Refining a nanobody against a DUF1064 domain

A tryptophan stands out on one helix of the target, a DUF1064 domain-containing protein from Planctomycetia, its broad ring surrounded by small polar and aliphatic side chains. This helix, with nearby loops and strands, forms the site for a nanobody of 119 residues. All the structures and outcomes here are computer predictions, and none comes from an experiment.

Target sequence: MNATEKRFEQNVLWTLKAAGEVKSWRYEAVKFRLANNTFYTPDFMVNRADGLVEFVDVKGSGGWEQHTRIKIKVCAEQYPEFVFAGYTEARGSRNRGEFNREEF

Starting nanobody: QVQLQESGGGLVQSGGSLRLSCAASRNISSLESVGWYRQAPGNQRELVASIYGDDDTYYVDSVKGRFTISRDIAENTVYLQMNSLNPEDTAVYYCKGAKVRDFRISYYWGKGTQVTVSS

In silico complex, binder last:
């Protein structure tokens, strides 16, 4: 688990759990096969309080590589029973540890 | 909206102690977490300690055993007790609150309080 993912866990996941929106999570618990020799491993599997399972990918302020975004979109279309979200750390030293959520 | 005000900073000798206070303008229990951050000149602002609504706490390794975060709901205040201070702890200390709505987090910052540790 890298430093950005640790900040996400501390600042987002624990806060959402304290708010009662998240029950639990696991790091890199699932690997999706999207096609022959094409895989996507979300950073977190999140058990939401509403009963849905959410898969989360976390990125630093540098943003997303294009192929990663495509994999998430493909995965979200193939598994409509799950929620797929991406979190990007906000730019600037003052906002370090703050994350913007995008749902796919 | 929630306003946060830090106090308790100052000049202290190495090995000394300070207690920082973060007073909230509204019910502090409405914040899902409150954290202390610090920023030394030329450095990024970094997390020091956090306290959550269930009173679980987190500390970065550099302050474990020396710093204690606590919350007093009746006084609407979060404290950071800083013991065994050294010059590397010199920084502006900021209080940060977080509210959650529908998987969205809103953040509230205080203005900061200076802590200076002399050798």
């Amino acid at each position: 688990m890298n430093a950005t993912e640790k900040r996400f866990e501390q600042n987002v996941l624990w806060t959402l759990k304290a708010a009662g929106e998240v029950k639990s999570w696991r790091y890199e618990a699932v690997k999706f096969r999207l096609a022959n020799n094409t895989f996507y491993t979300p950073d977190f599997m999140v058990n939401r309080a509403d009963g849905l399972v959410e898969f989360v990918d976390v990125k630093g302020s540098g943003g997303w590589e294009q192929h990663t975004r495509i994999k998430i979109k493909v995965c979200a279309e193939q598994y409509p029973e799950f929620v797929f979200a991406g979190y990007t750390e906000a730019r600037g030293s003052r906002n370090r540890g703050e994350f913007n959520r995008e749902e796919f | 909206q929630v306003q946060l005000q830090e106090s308790g900073g100052g000049l202290v000798q190495s090995g000394g102690s300070l207690r920082l206070s973060c007073a909230a303008s509204r019910n502090i229990s409405s914040l899902e977490s409150v954290g202390w951050y610090r920023q030394a000149p030329g450095n990024q602002r970094e997390l020091v300690a956090s306290i959550y609504g269930d009173d679980d706490t987190y500390y970065v390794d550099s302050v474990k055993g020396r710093f204690t975060i606590s919350r007093d709901i009746a006084e609407n205040t979060v404290y950071l007790q800083m013991n065994s201070l050294n010059p590397e702890d010199t920084a502006v200390y900021y209080c940060k609150g977080a509210k959650v709505r529908d998987f969205r987090i809103s953040y509230y910052w205080g203005k900061g309080t200076q802590v200076t540790v002399s050798s």

Residues are numbered sequentially along each chain, without an antibody numbering scheme. In the starting model, the binder's Tyr52 lies against the target's tryptophan, Trp14, while binder residues Glu32, Ser33, Val100 and Ile105 meet other parts of the same helix. The binder's Phe103 reaches between the helix and the target's Arg48 and Arg101, and its Lys96, Tyr107 and Trp109 gather around the target's Glu98. Each design makes one or two replacements in the best design so far and is compared with it.

1. With R101V/Y107R, both in CDR3, the modelled interaction gets much weaker. The binder's Arg101 only grazes the target's Glu21 beforehand, whereas its Tyr107 rests against the target's Glu98. An arginine next to that glutamate might seem a natural partner, but the variant cannot be placed reliably on the target, so there are no new contacts to interpret. Either replacement could be responsible, and neither is kept.

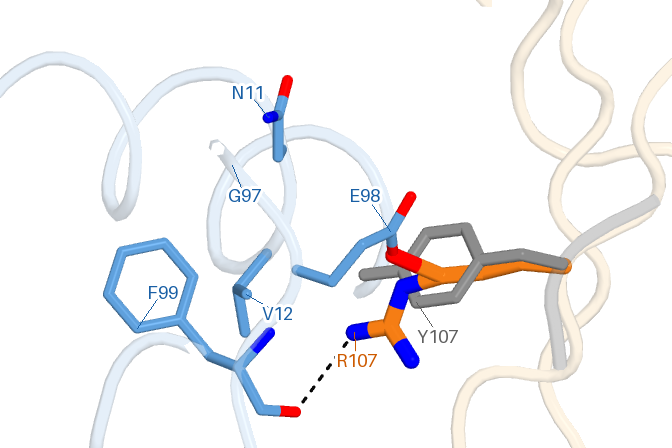
Y107R near target residues Asn11, Val12, Glu98 and Phe99, with the old side chain in gray, the new one in orange and the target's residues in blue. These views use one predicted model apiece and draw its polar contacts as dashes; some don't hold up in repeat predictions, and the text doesn't count them.

2. F103L, in CDR3, leaves the modelled interaction about as strong as before. The binder's Phe103 touches the target's Leu16, Glu21, Val22, Arg48 and Arg101, and its backbone forms a hydrogen bond with Glu21. The smaller leucine retains that bond and the packing against Leu16 and Arg48, while the binder's Tyr52 gains contact with the target's Ala18. What remains appears sufficient in this setting, but with no gain, the starting nanobody stays the best design so far.

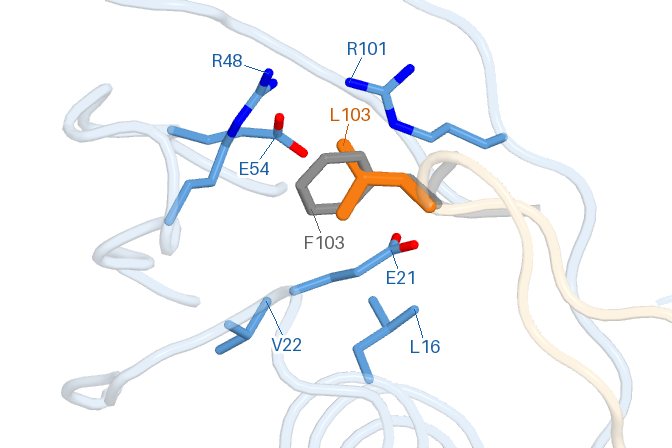
F103L among target residues Leu16, Glu21, Val22, Arg48 and Arg101.

3. The F103R design is expected to bind about as well as the starting nanobody. Arginine gives up the ring's contacts with the target's Leu16 and Val22 and forms salt bridges with its Glu21 and Asp50. However, it also brings a positive charge close to the target's Arg48, and the binder's Lys96 loses its salt bridge with the target's Glu98. The gains and losses plausibly cancel, a reminder to read the whole neighborhood of a new charge. Phenylalanine stays.

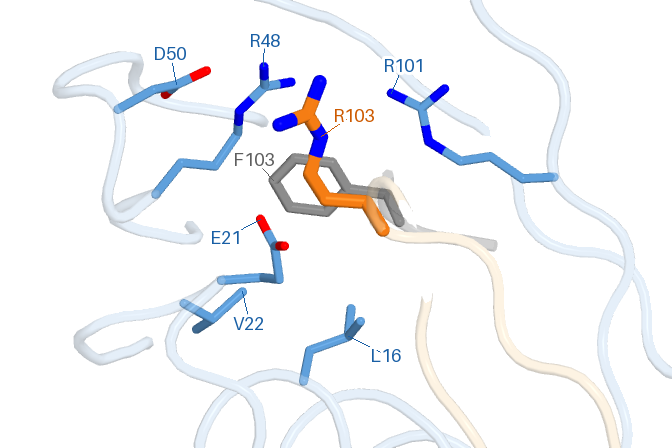
F103R with target residues Leu16, Glu21, Arg48 and Asp50.

4. I105E, also in CDR3, makes little difference to the modelled interaction. Glutamate lies against the target's Val12 and Thr15 just as isoleucine does, presumably using the nonpolar stem of its side chain. Elsewhere, the binder's Tyr37 gains a hydrogen bond to the target's Asn11, its Glu32 and Ser33 add helix contacts, and its Lys96 again loses the salt bridge. Position 105 seems to tolerate a charge without profiting from it, and the replacement is dropped.

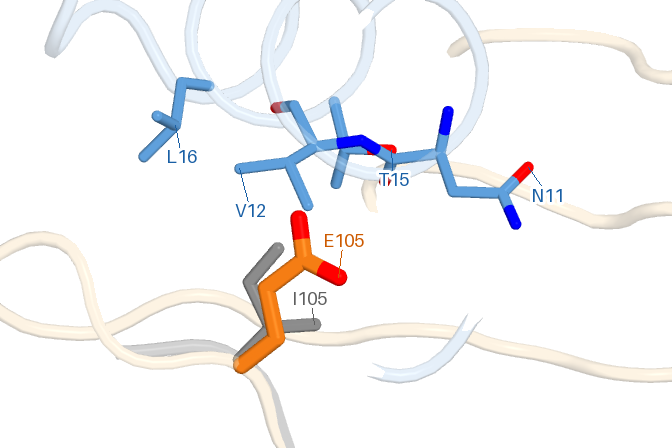
I105E beside target residues Asn11, Val12, Thr15 and Leu16.

5. V100I, in CDR3, is expected to give a much weaker binder. Valine sits among the target's Thr15, Leu16, Ala19 and Glu21, where the helix gives way to a loop. Isoleucine is only one carbon larger, yet the prediction no longer settles on a dependable binding arrangement. A likely reading is that valine already fills the available room, so that even a conservative enlargement disturbs the fit. Valine is retained.

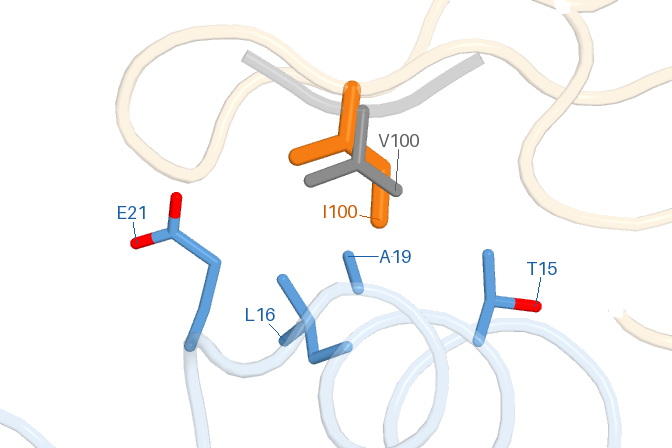
V100I amid target residues Thr15, Leu16, Ala19 and Glu21.

6. After Y52R/D102Y, in CDR2 and CDR3 respectively, the modelled interaction is essentially unchanged. The binder's Tyr52 hydrogen bonds to both the side chain and backbone of the target's Gln10 and leans on Trp14 and Thr15. Arginine keeps a hydrogen bond to Gln10 and the contact with Trp14, which suits a long side chain with a flat, charged tip, and the binder's Asp56 now touches Trp14 too. At binder position 102, the hydrogen bond to the target's Glu21 comes from the backbone and survives the change to tyrosine. The pair is not carried forward.

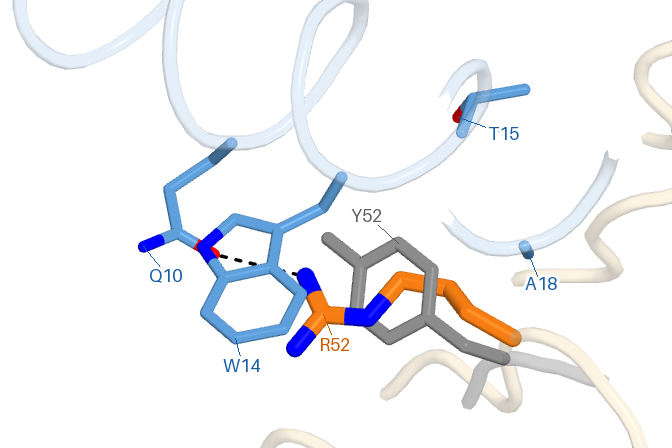
Y52R alongside target residues Gln10, Trp14, Thr15 and Ala18.

7. With Y52A, the nanobody is expected to be a weaker binder. Alanine removes both the ring that meets the target's Trp14 and the hydroxyl available for hydrogen bonding to Gln10, and the variant's placement becomes uncertain. Set beside the arginine in design 6, this suggests that position 52 needs a side chain large enough to reach these residues. Tyrosine stays.

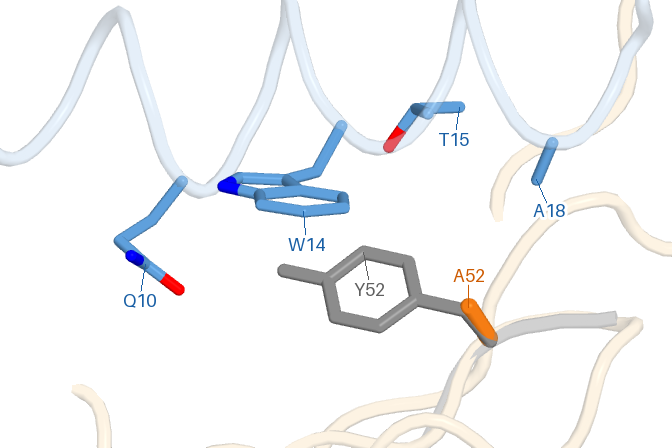
Y52A, with the variant laid onto the earlier design's pose, near target residues Gln10, Trp14 and Thr15.

8. The modelled interaction gets much weaker with V100K. Lysine could in principle pair with the target's Glu21, but no trustworthy complex emerges. It puts a long, charged side chain where valine fits against the target's Thr15, Leu16 and Ala19. Together with the isoleucine result, this points to a spot with little room for anything longer, and the replacement is discarded.

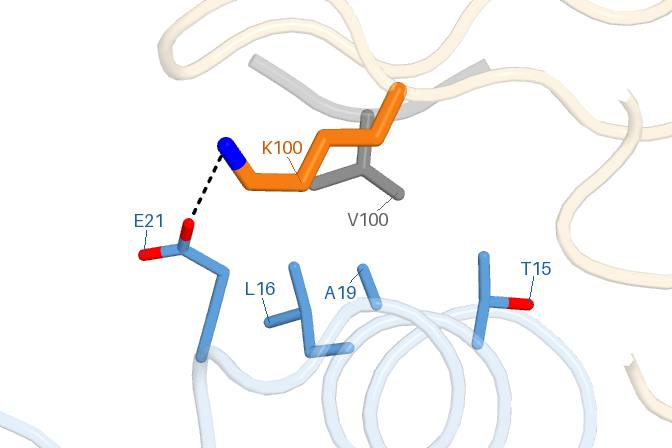
V100K near target residues Thr15, Leu16, Ala19 and Glu21.

9. Y52N is expected to produce a much weaker binder. Asparagine can form hydrogen bonds, but it lacks the reach and broad surface that tyrosine offers the target's Gln10 and Trp14, so polarity alone is probably not enough here. With no reliable placement for this variant either, contacts cannot explain why it fares worse than alanine. The starting nanobody remains the best design so far.

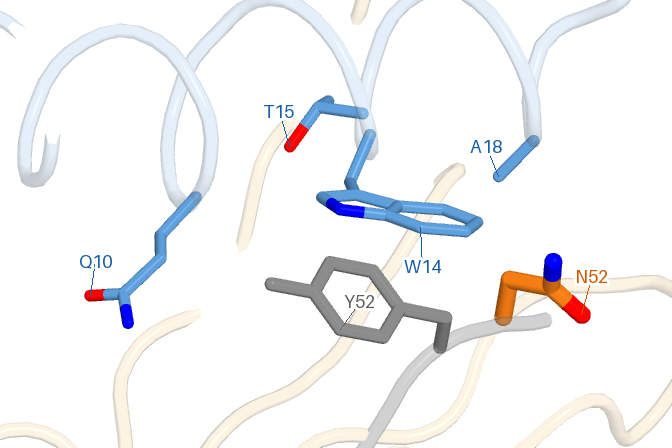
Y52N next to target residues Gln10, Trp14 and Thr15.

10. V100M/Y107D makes the modelled interaction weaker. The nanobody takes up a different pose, in which its Met100 only brushes the target's Ile70 and Val74, and its Asp107 touches and hydrogen bonds to the target's His67. The original contacts of these positions, with the helix and Glu98 respectively, are gone. Methionine fits the pattern of longer side chains faring poorly at position 100, although the aspartate may contribute as well. Neither is kept.

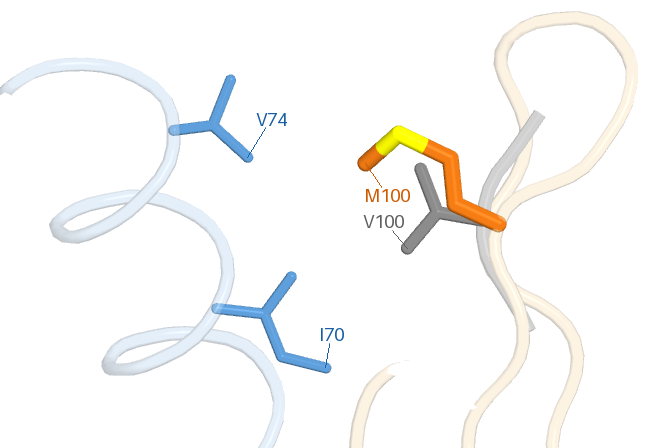
V100M, with the old binder laid onto the new pose, near target residues Ile70 and Val74.

11. With S33T/A98I, in CDR1 and CDR3 respectively, the modelled interaction gets stronger. The binder's Thr33 preserves serine's hydrogen bond to the target's Thr15 and, with its extra methyl group, also presses against that residue. The binder's Ala98 hardly reaches Thr15, whereas Ile98 meets both Thr15 and Asn11. The binder's Tyr107 adds a hydrogen bond to the backbone of the target's Phe99, though some contacts with the target's Gln10 and Ser93 are lost. Closer packing around Thr15 is the likely benefit, but the share of each replacement is unknown. Both are carried forward in the new best design so far.

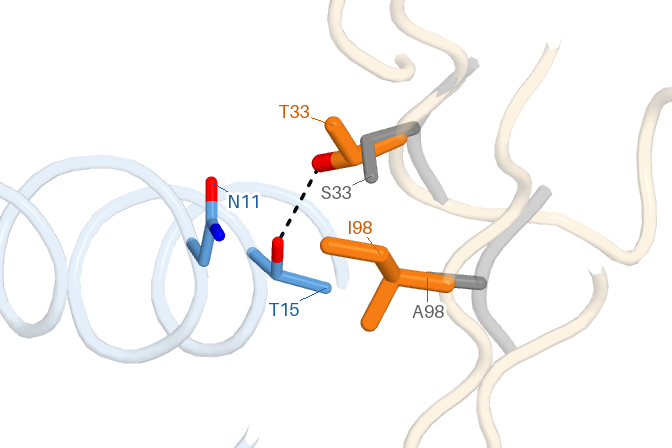
A98I and S33T with target residues Asn11 and Thr15.

12. F103L, now made alongside Thr33 and Ile98, is expected to give a weaker binder. Leucine keeps the backbone hydrogen bond to the target's Glu21, but its packing shrinks to Leu16 alone, without the Arg48 contact it has in design 2. The binder's Tyr52 and Tyr58 recover contacts with the target's Gln10, apparently too little to compensate. A replacement that is harmless in one sequence can thus be costly in a close relative. Phenylalanine is retained.

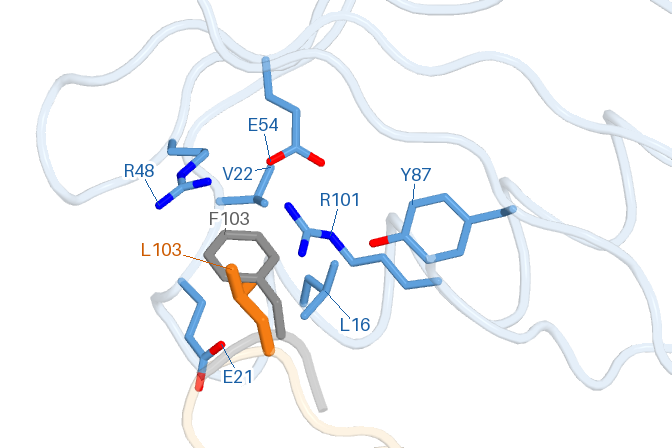
F103L surrounded by target residues Leu16, Glu21, Val22, Arg48 and Arg101.

13. E32Y, in CDR1, leaves the modelled interaction much as it is. In the best design so far, the binder's Glu32 lies over the target's Thr15, Ala18 and Ala19, a patch with no charge to complement it. Tyrosine covers the two alanines but loses Thr15. Trading the charge for a large ring seems to offer no net advantage, and the replacement is not adopted.

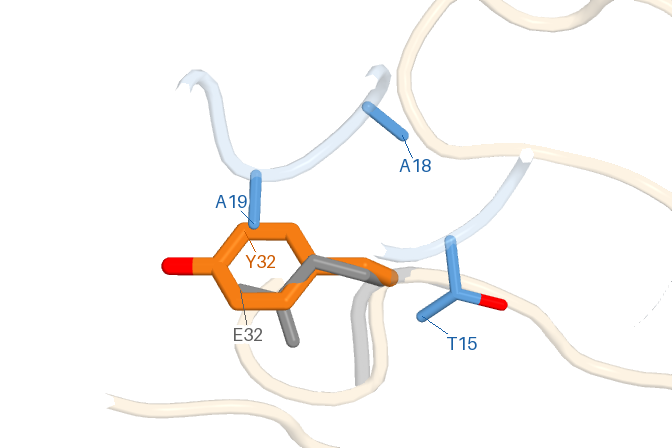
E32Y over target residues Thr15, Ala18 and Ala19.

14. With E32P, the nanobody is expected to be a much stronger binder. Proline touches the same target residues as glutamate, Thr15, Ala18 and Ala19, so the identity of its partners does not explain the gain. Its compact, nonpolar ring may sit better on this patch, and its restricted backbone may steady CDR1. Nearby, the binder's Tyr52 packs against the target's Gln10 and regains the hydrogen bond to its backbone, while the binder's Asp56 meets Trp14. Pro32 joins Thr33 and Ile98 in the best design so far.

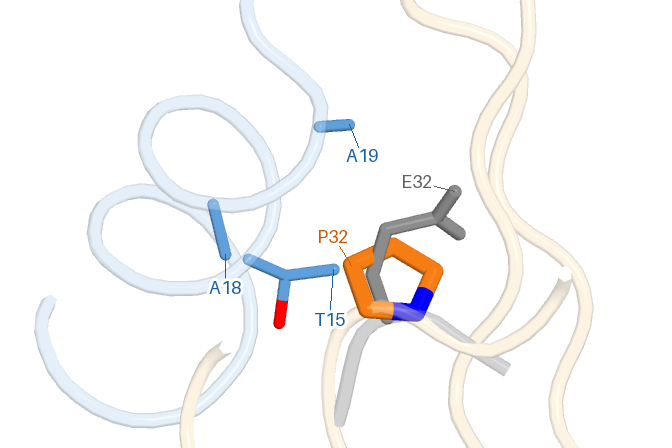
E32P over target residues Thr15, Ala18 and Ala19.

15. P32S/F103Y makes the modelled interaction much weaker. The binder's Ser32 only skims the target's Thr15, Ala18 and Ala19, and the packing of Tyr52 against the target's Gln10 and of Asp56 against Trp14 disappears. The binder's Tyr103 keeps most of phenylalanine's contacts, losing the target's Val22 but adding hydrogen bonds to Arg48 and the Glu21 backbone. Given design 14, losing proline is the likelier cause, although tyrosine is not tested alone. Both replacements are discarded.

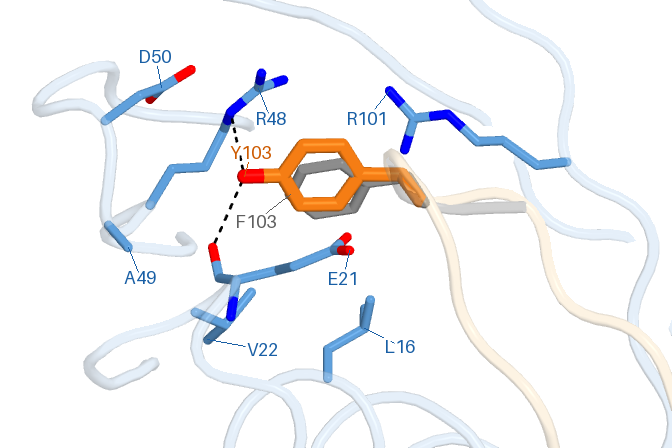
F103Y among target residues Leu16, Glu21, Val22, Arg48 and Arg101.

16. The Y58W/D102E design is expected to bind about as well as the best design so far. In CDR2, tryptophan turns tyrosine's slight touch on the target's Gln10 into fuller contact. In CDR3, Glu102 retains the backbone hydrogen bond to the target's Glu21 and no longer holds its negative charge close to that residue, as Asp102 does. Both changes look helpful locally, and the contacts do not explain the absence of a gain. The pair is not kept.

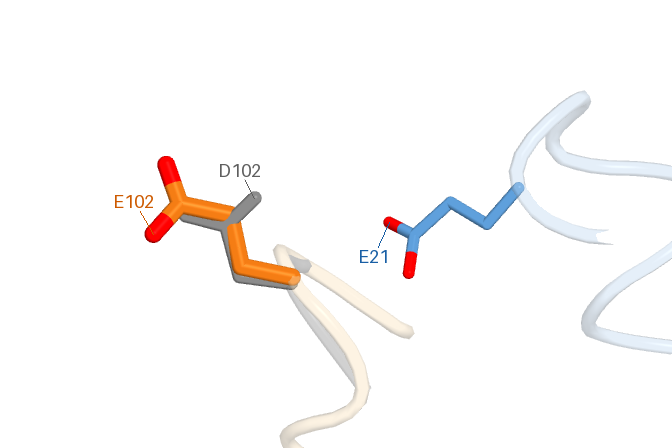
D102E beside target residue Glu21.

The best design overall is design 14, which carries E32P/S33T/A98I. It is expected to be a much stronger binder than the starting nanobody, and its interface is predicted with confidence.

Final nanobody: QVQLQESGGGLVQSGGSLRLSCAASRNISSLPTVGWYRQAPGNQRELVASIYGDDDTYYVDSVKGRFTISRDIAENTVYLQMNSLNPEDTAVYYCKGIKVRDFRISYYWGKGTQVTVSS

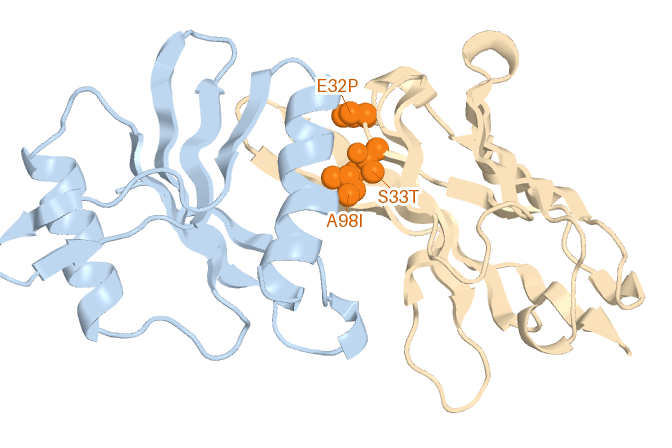
The whole final complex, with the target in pale blue, the binder in pale orange and the side chains that differ from the start as orange spheres.

For this target, the predictions favor close, compact packing along the helix, centered on its Thr15. On the binder, that means proline at 32 over the target's Ala18 and Ala19, threonine at 33 together with isoleucine at 98 around Thr15, and valine at 100 against Thr15 and Leu16. Binder position 52 needs a large side chain that can reach the target's Trp14 and hydrogen bond to Gln10, such as tyrosine or possibly arginine. Phenylalanine is the best-supported choice at 103, spanning the target's Leu16, Val22, Arg48 and Arg101, while the binder's backbone at 102 and 103 holds Glu21. The binder's Lys96, Tyr107 and Trp109 complete the interface around the target's Glu98, and the side chains at binder positions 102 and 105 appear more forgiving.

The predictions argue against enlarging the binder's Val100, shortening Tyr52, or trimming Phe103 to leucine once Thr33 and Ile98 are present. Replacing Pro32 or putting a charge at 107 also looks risky, though that evidence comes from paired replacements. Extra salt bridges and hydrogen bonds do not by themselves ensure a stronger modelled interaction here, and the predicted gains come with side chains that appear to fit the helix closely.